Biochemist: The target is a DUF5753 domain-containing protein from Streptosporangiaceae, possibly just one domain of it: MSICAHRLACEEETRHQRLAMLRHALQQQGHPSTLVRHRHGRWSLKSGGQTVYCGGADGVYAYITQHGLILVPADDDNLAHAVQRLIDGHLR

The starting binder is a nanobody: QVQLVESGGGLVQAEGSLRLSCLVSGDVFFFLFAGWYRQAPGKQREFVARILYDDSTKYADSVRGRFTISKDNSKKTLYLQMGSLQPEDTAVYYCRLSSYYDYWGQGTQVTVSS

A model of the two together, with the target as the first chain:
Amino acid sequence: MSICAHRLACEEETRHQRLAMLRHALQQQGHPSTLVRHRHGRWSLKSGGQTVYCGGADGVYAYITQHGLILVPADDDNLAHAVQRLIDGHLR
Amino acid sequence: QVQLVESGGGLVQAEGSLRLSCLVSGDVFFFLFAGWYRQAPGKQREFVARILYDDSTKYADSVRGRFTISKDNSKKTLYLQMGSLQPEDTAVYYCRLSSYYDYWGQGTQVTVSS
């Protein structure tokens, strides 16, 4: 279905797309990563032994780690910064 | 591990006021997004208000000027102050917290009589 039936479903698709953007950017830098869909529709991105989520709602999204730290806003302007932090391992 | 419990709902006359509270229990490092949603019978759950970690706020057009969202980090509590209530505000109100995971409360009923 090309249009979300409910606002909440659109939010989950947005979070998924923001992680897909990050995966693509990592791939362009030669860093493998994998999108993983969990039970109940939540997505994560695994890269270099780290797990990244997209948190947020209503147009306000951020990449966060499995430890709850805010990496950066999950948008085009901050994508290169997110990639650099993952490559450098500063998520620890 | 994180649970959200709403309180403060009830029956109120039109033009009246209520203050809703959402208590957050469990180990929570950080609120990225905290908000209130509502669902009237037979309708989809709709956005009411949200507050971010930097205290910026946003409101649905239908409640702007009448409702105020706030938080108290030391008490791990989210608030919705509702004023100038109208029968159209009748709904179950839910709090939401988004950080590492996306959490919802059970809801509290607000009924506004004419």

How does it sit?

Structural biologist: Every structure and outcome here is a model's prediction, unverified by measurement. Numbering runs sequentially along each chain, not by an antibody scheme. The binder's CDR1 and CDR2 cover the target's Gly55–Ala62 strand and loop, with binder Lys58 pairing with target Asp58. In CDR3, Tyr100 lies against the target's Tyr53 and Ile64, while Arg96 and Asp102 form salt bridges to the target's Glu11 and Arg15.

Biochemist: Rate L32V+S99Y+Y100L as a change to binding.

Structural biologist: Beneficial, the model predicts, so this becomes the running best. In CDR1, Val32 keeps leucine's contacts and adds the target's Tyr61, Ile64 and Ile70. Tyr99, where serine only grazed the surface, rests on target Ile64 and hydrogen-bonds to Gly68's backbone. Leu100 gives up the target's Thr65 and Gln66 but gains a backbone hydrogen bond to Arg42. The three share the credit.

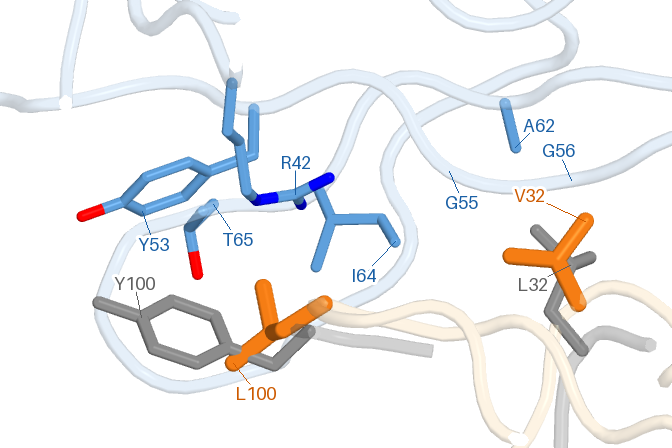
L32V and Y100L near target Arg42, Tyr53, Gly55 and Ile64, with old side chains gray, new ones orange and target residues blue. Here and below, any dashes link polar atoms that lie close in one sampled model; the discussion ignores those that don't recur across predictions.

Biochemist: Is F33H an improvement over the running best?

Structural biologist: No, a predicted step backward. Phe33 in CDR1 covers the target's Gly56, Ala57 and Asp58; with histidine, no reliable pose emerges. A smaller, more polar ring may suit that loop poorly.

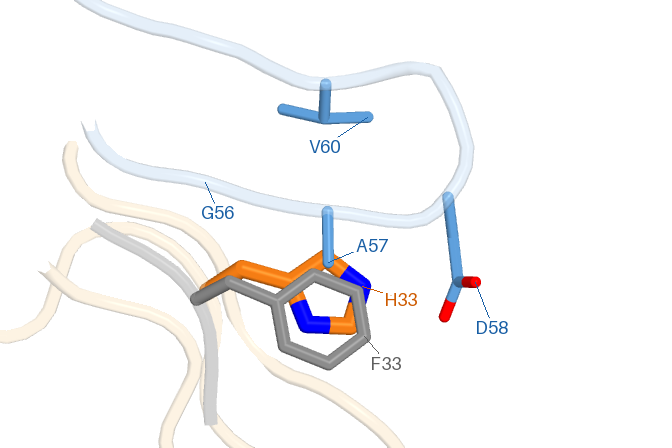
F33H beside target Gly56, Ala57, Asp58 and Val60.

Biochemist: Does V32L+L100W+Y101Q reduce binding?

Structural biologist: Yes, it is expected to. Two interface side chains grow, and binder Tyr101, which lay against target Arg42, loses its ring. The model cannot place this candidate confidently, so the cause stays open.

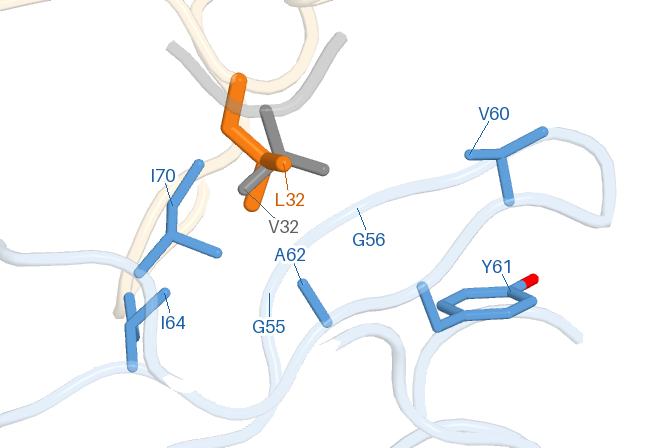
V32L near target Gly55, Gly56, Ala62 and Ile64.

Biochemist: Before I order F30V+Y53N+D102E, does it hurt binding?

Structural biologist: No, it is predicted to help greatly, and becomes the running best. Glu102 keeps the salt bridge to target Arg15 and also packs against it, despite nearby Glu11. Val30 brushes target Ile70, where Phe30 had no stable contact, while the binder's Asn53 in CDR2 loses tyrosine's contact there. Glutamate's longer reach may matter, but this candidate doesn't isolate it.

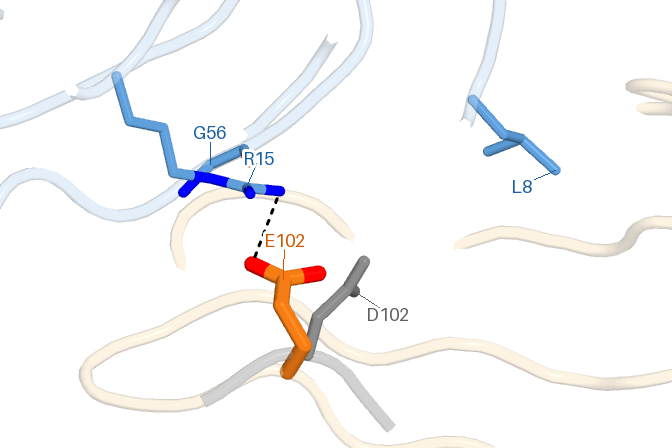
D102E with target Leu8, Arg15 and Gly56.

Biochemist: Weaker or stronger with E102F?

Structural biologist: Much weaker, by prediction. Phenylalanine lies against the target's Arg15 and Arg42 but cannot form a salt bridge. That suggests charge matters more here than bulk.

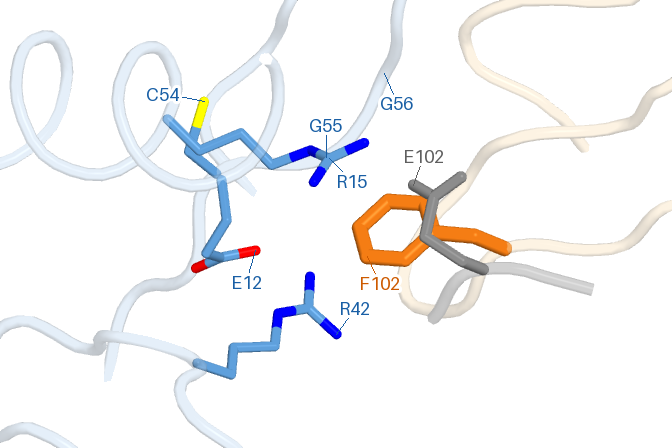
E102F near target Glu12, Arg15 and Arg42.

Biochemist: Is it true that V32L+S98V+L100F leaves binding unaffected?

Structural biologist: No, modelled binding drops sharply. Leu32 gains target Ile70 but loses Gly56, Val60 and Tyr61. Val98 adds target Ala57, and Phe100 trades Ile64 for packing on Arg42. Larger side chains may seat less well on this strand, though no single change can be blamed.

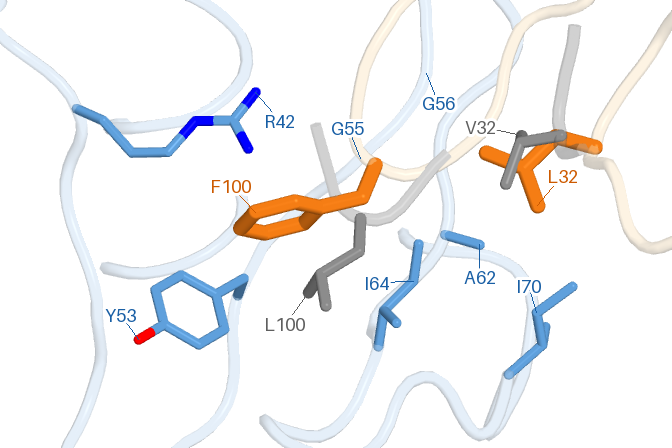
V32L and L100F near target Arg42, Tyr53, Ala62 and Ile70.

Biochemist: How would you rate K58D?

Structural biologist: Likely beneficial, the model says, making it the running best. The binder's CDR2 lysine loses its salt bridge to target Asp58, and the new aspartate makes no lasting contact. Target Asp58 now hydrogen-bonds to the binder's framework Tyr37 and pairs with Arg96, while binder Phe33 gains Val60. That rearrangement may outweigh the lost bridge.

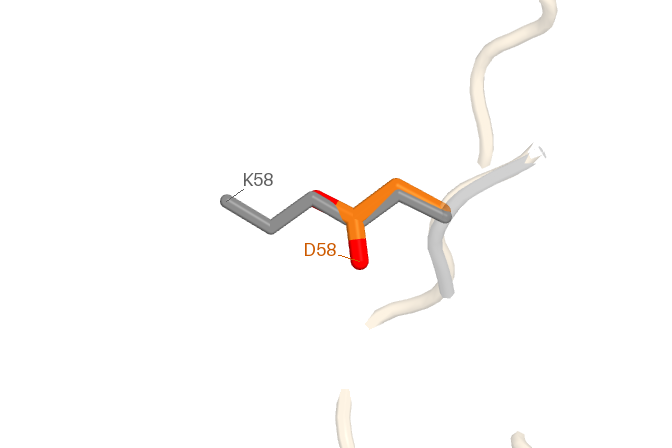
K58D with the old binder overlaid on the new pose, and no target residue near enough to draw.

Biochemist: Does Y99F improve on the running best?

Structural biologist: No, it is a large predicted setback. The ring still touches the target's Ile64, Gly68 and Ile70, but without its hydroxyl it cannot bond to Gly68's backbone. A backbone-to-backbone hydrogen bond with target Gly56 also disappears. These bonds probably hold CDR3 in place.

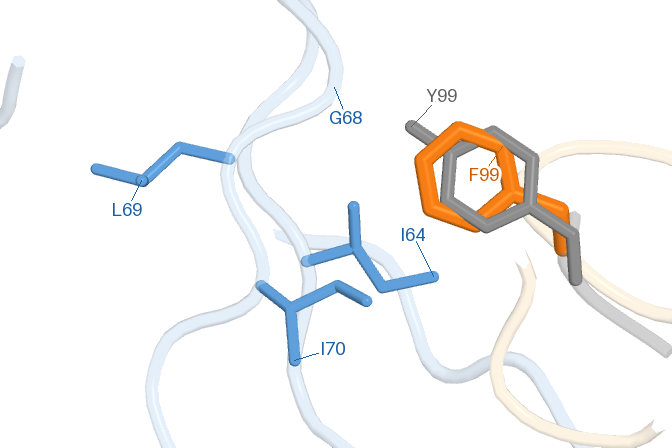
Y99F beside target Ile64, Gly68, Leu69 and Ile70.

Biochemist: Does F33L+R50S+S98A reduce binding?

Structural biologist: Yes, heavily, in the model. Leu33 keeps target Val60 but loses Ala57. Ser50 in CDR2 drops arginine's faint contacts, and Ala98 settles on target Gly56. Losing the ring at 33 may contribute, though these small contact shifts hardly explain so large a fall.

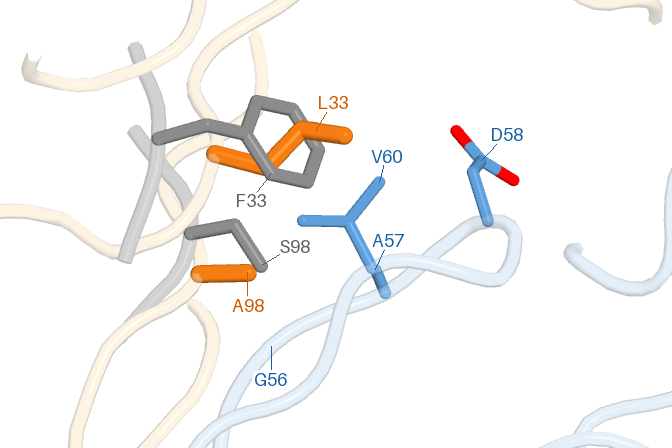
F33L and S98A near target Gly56, Ala57 and Val60.

Biochemist: If I order Y99S, does binding suffer?

Structural biologist: Yes, predicted binding suffers. Serine loses the packing on the target's Ile64, Gly68 and Ile70, and the bond to Gly68. It keeps the backbone bond to Gly56, perhaps why it costs less than phenylalanine.

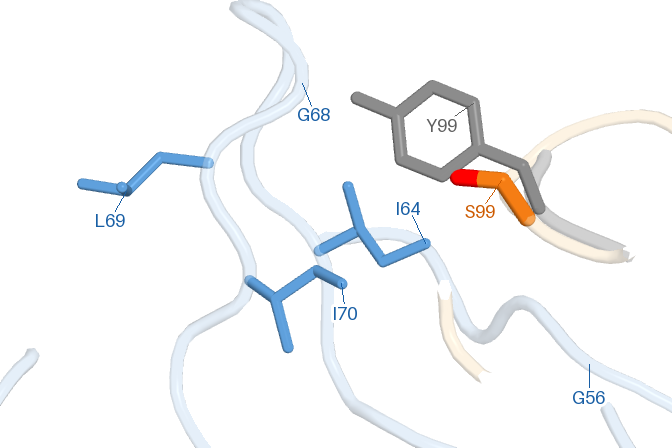
Y99S near target Gly56, Ile64, Gly68 and Ile70.

Biochemist: Weaker or stronger with V32I+S98V+Y99S?

Structural biologist: Weaker, as computed. Ile32 gains target Ile70 but loses Gly56, Val60 and Tyr61, and binder Glu102's salt bridge breaks. Val98 meets target Gly56, while Ser99 again keeps only its backbone bond. Y99S is costly alone, so the other two are hard to judge.

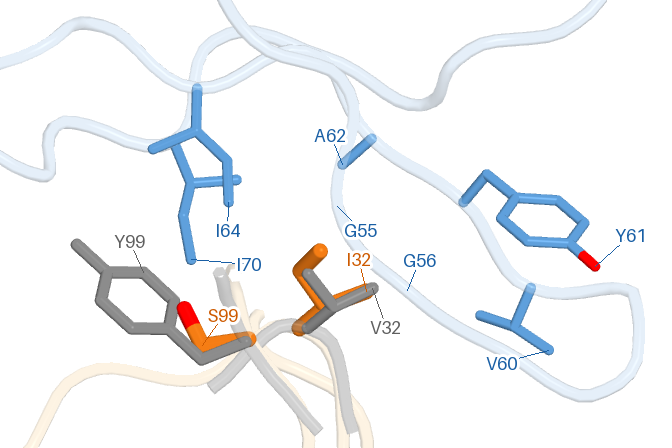
V32I and Y99S near target Gly56, Val60, Tyr61 and Ile70.

Biochemist: Would R96G leave binding unaffected?

Structural biologist: No, it is expected to fall steeply. Binder Arg96 bridges to target Asp58, despite sitting near the like-charged Arg7. Glycine loses that bridge, the pose shifts, and binder Tyr99 leaves Ile70. Added flexibility at the base of CDR3 may compound the loss.

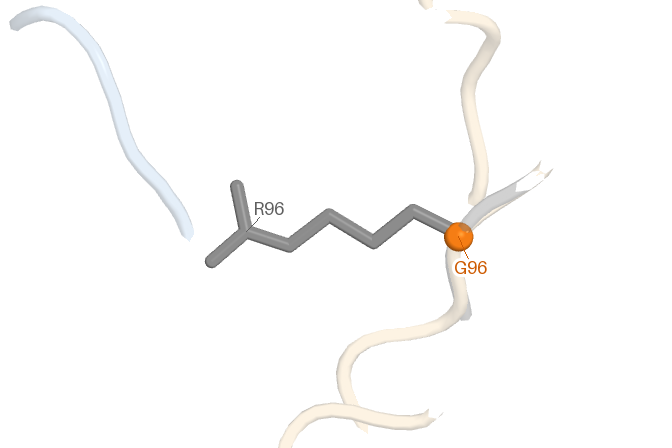
R96G with the old binder overlaid on the new pose, and no target residue close enough to show.

Biochemist: Rate R96S.

Structural biologist: Harmful, the model predicts. Serine also loses the bridge, but binder Arg50 steps in to pair with target Asp58. That may be why the penalty is milder than with glycine.

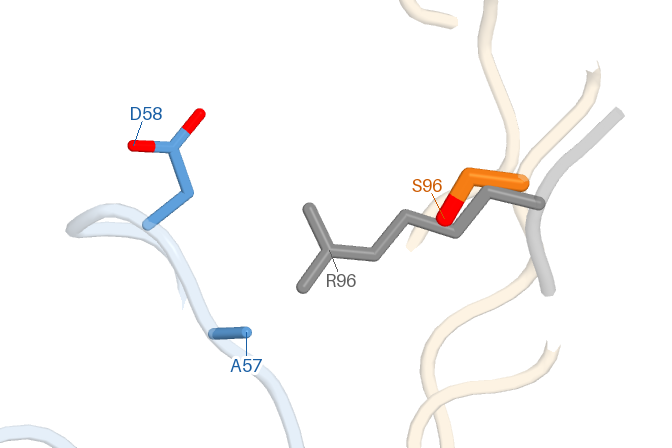
R96S near target Ala57 and Asp58.

Biochemist: Is L100Y an improvement?

Structural biologist: No, it is predicted to be on par, so leucine stays. Tyrosine keeps the backbone bond to target Arg42 and the contact with target Tyr53, trading Ile64 for packing on Arg42. The exchange seems roughly even.

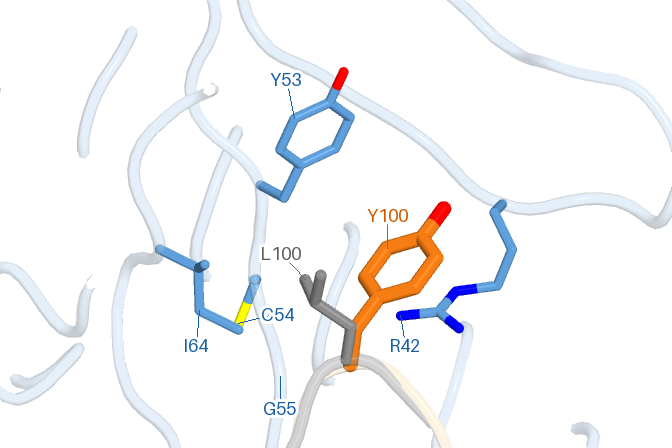
L100Y beside target Arg42, Tyr53 and Ile64.

Biochemist: Does V32I+N53S+E102D reduce binding?

Structural biologist: Yes, computed binding declines. Ile32 swaps target Tyr61 for Ile64. Binder Ser53 loses the Ile70 contact that asparagine makes in the running best. The shorter Asp102 only grazes target Arg15, with no salt bridge. Any of these could contribute.

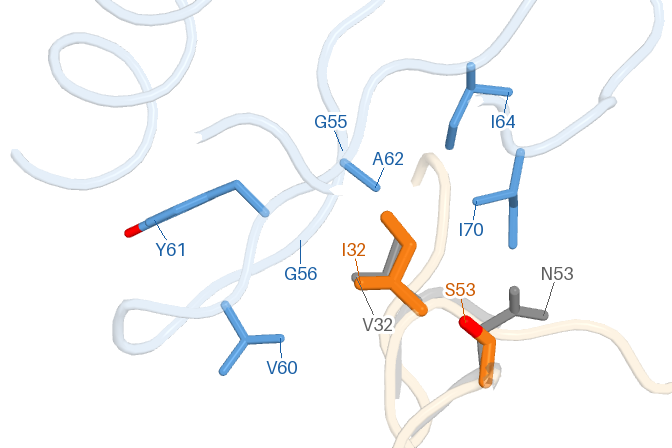
V32I and N53S near target Tyr61, Ile64 and Ile70.

Biochemist: Before R50A+S98G+E102I goes on the order sheet, does it hurt?

Structural biologist: Yes, badly, by prediction. None of the new residues holds a contact. The light touches of binder Arg50 and Ser98 vanish, the pose moves, and the salt bridges to the target's Arg15 and Asp58 both break. This fits a need for an acid at 102, without isolating it.

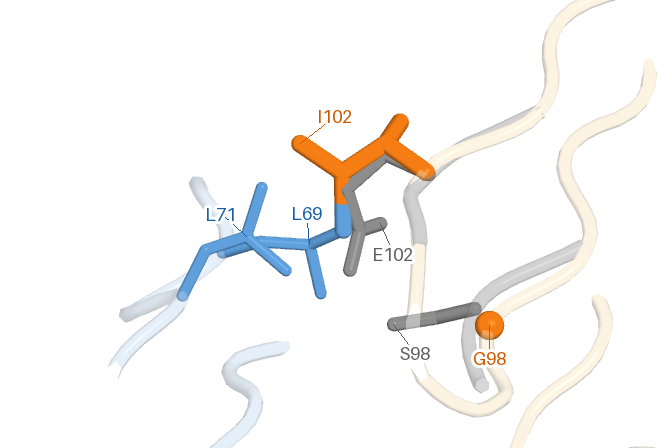
E102I and S98G near target Leu69 and Leu71, with the old binder overlaid on the new pose.

Biochemist: Weaker or stronger with V32Y+Y99I+E102L?

Structural biologist: Far weaker in the model, with no dependable pose. It puts a large ring where Val32 fitted, and removes both Tyr99's hydroxyl and Glu102's charge. Their separate effects can't be read.

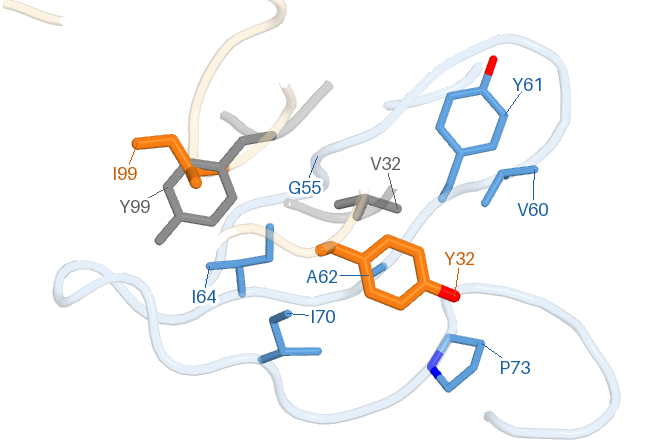
V32Y and Y99I near target Gly55, Val60, Ile64 and Ile70.

Biochemist: Which design comes out best overall?

Structural biologist: The one carrying F30V+L32V+Y53N+K58D+S99Y+Y100L+D102E. It is predicted to bind far better than the start, with a confidently modelled interface.

Its sequence is: QVQLVESGGGLVQAEGSLRLSCLVSGDVFVFVFAGWYRQAPGKQREFVARILNDDSTDYADSVRGRFTISKDNSKKTLYLQMGSLQPEDTAVYYCRLSYLYEYWGQGTQVTVSS

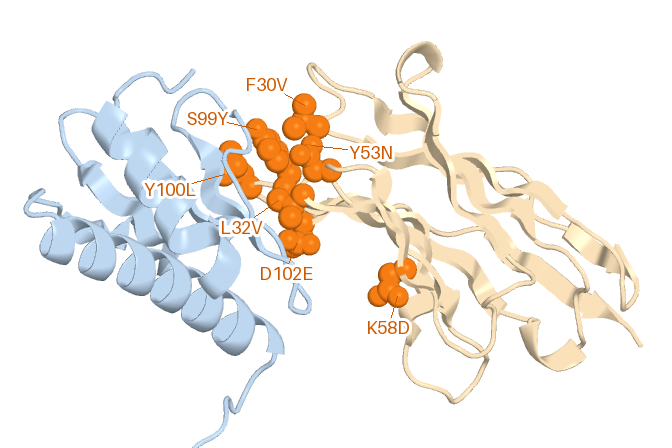
The final complex, with the target pale blue, the binder pale orange and side chains that differ from the start as orange spheres.

Biochemist: So what does this target want from a binder?

Structural biologist: The predictions favor three features in CDR3: Tyr99, packing on the target's Ile64 and Ile70 and bonding to Gly68's backbone; Arg96, pairing with target Asp58; and Glu102, reaching target Arg15. Position 100 accepts leucine or tyrosine against target Tyr53. In CDR1, they favor Phe33 over the target's Ala57 and Val60, and a compact valine at 32, although larger residues there come only alongside other changes. At binder position 58, aspartate is preferred to lysine, even at the cost of a salt bridge. They argue against losing the hydroxyl or ring at 99, shrinking Arg96, putting histidine at 33, or making 102 hydrophobic.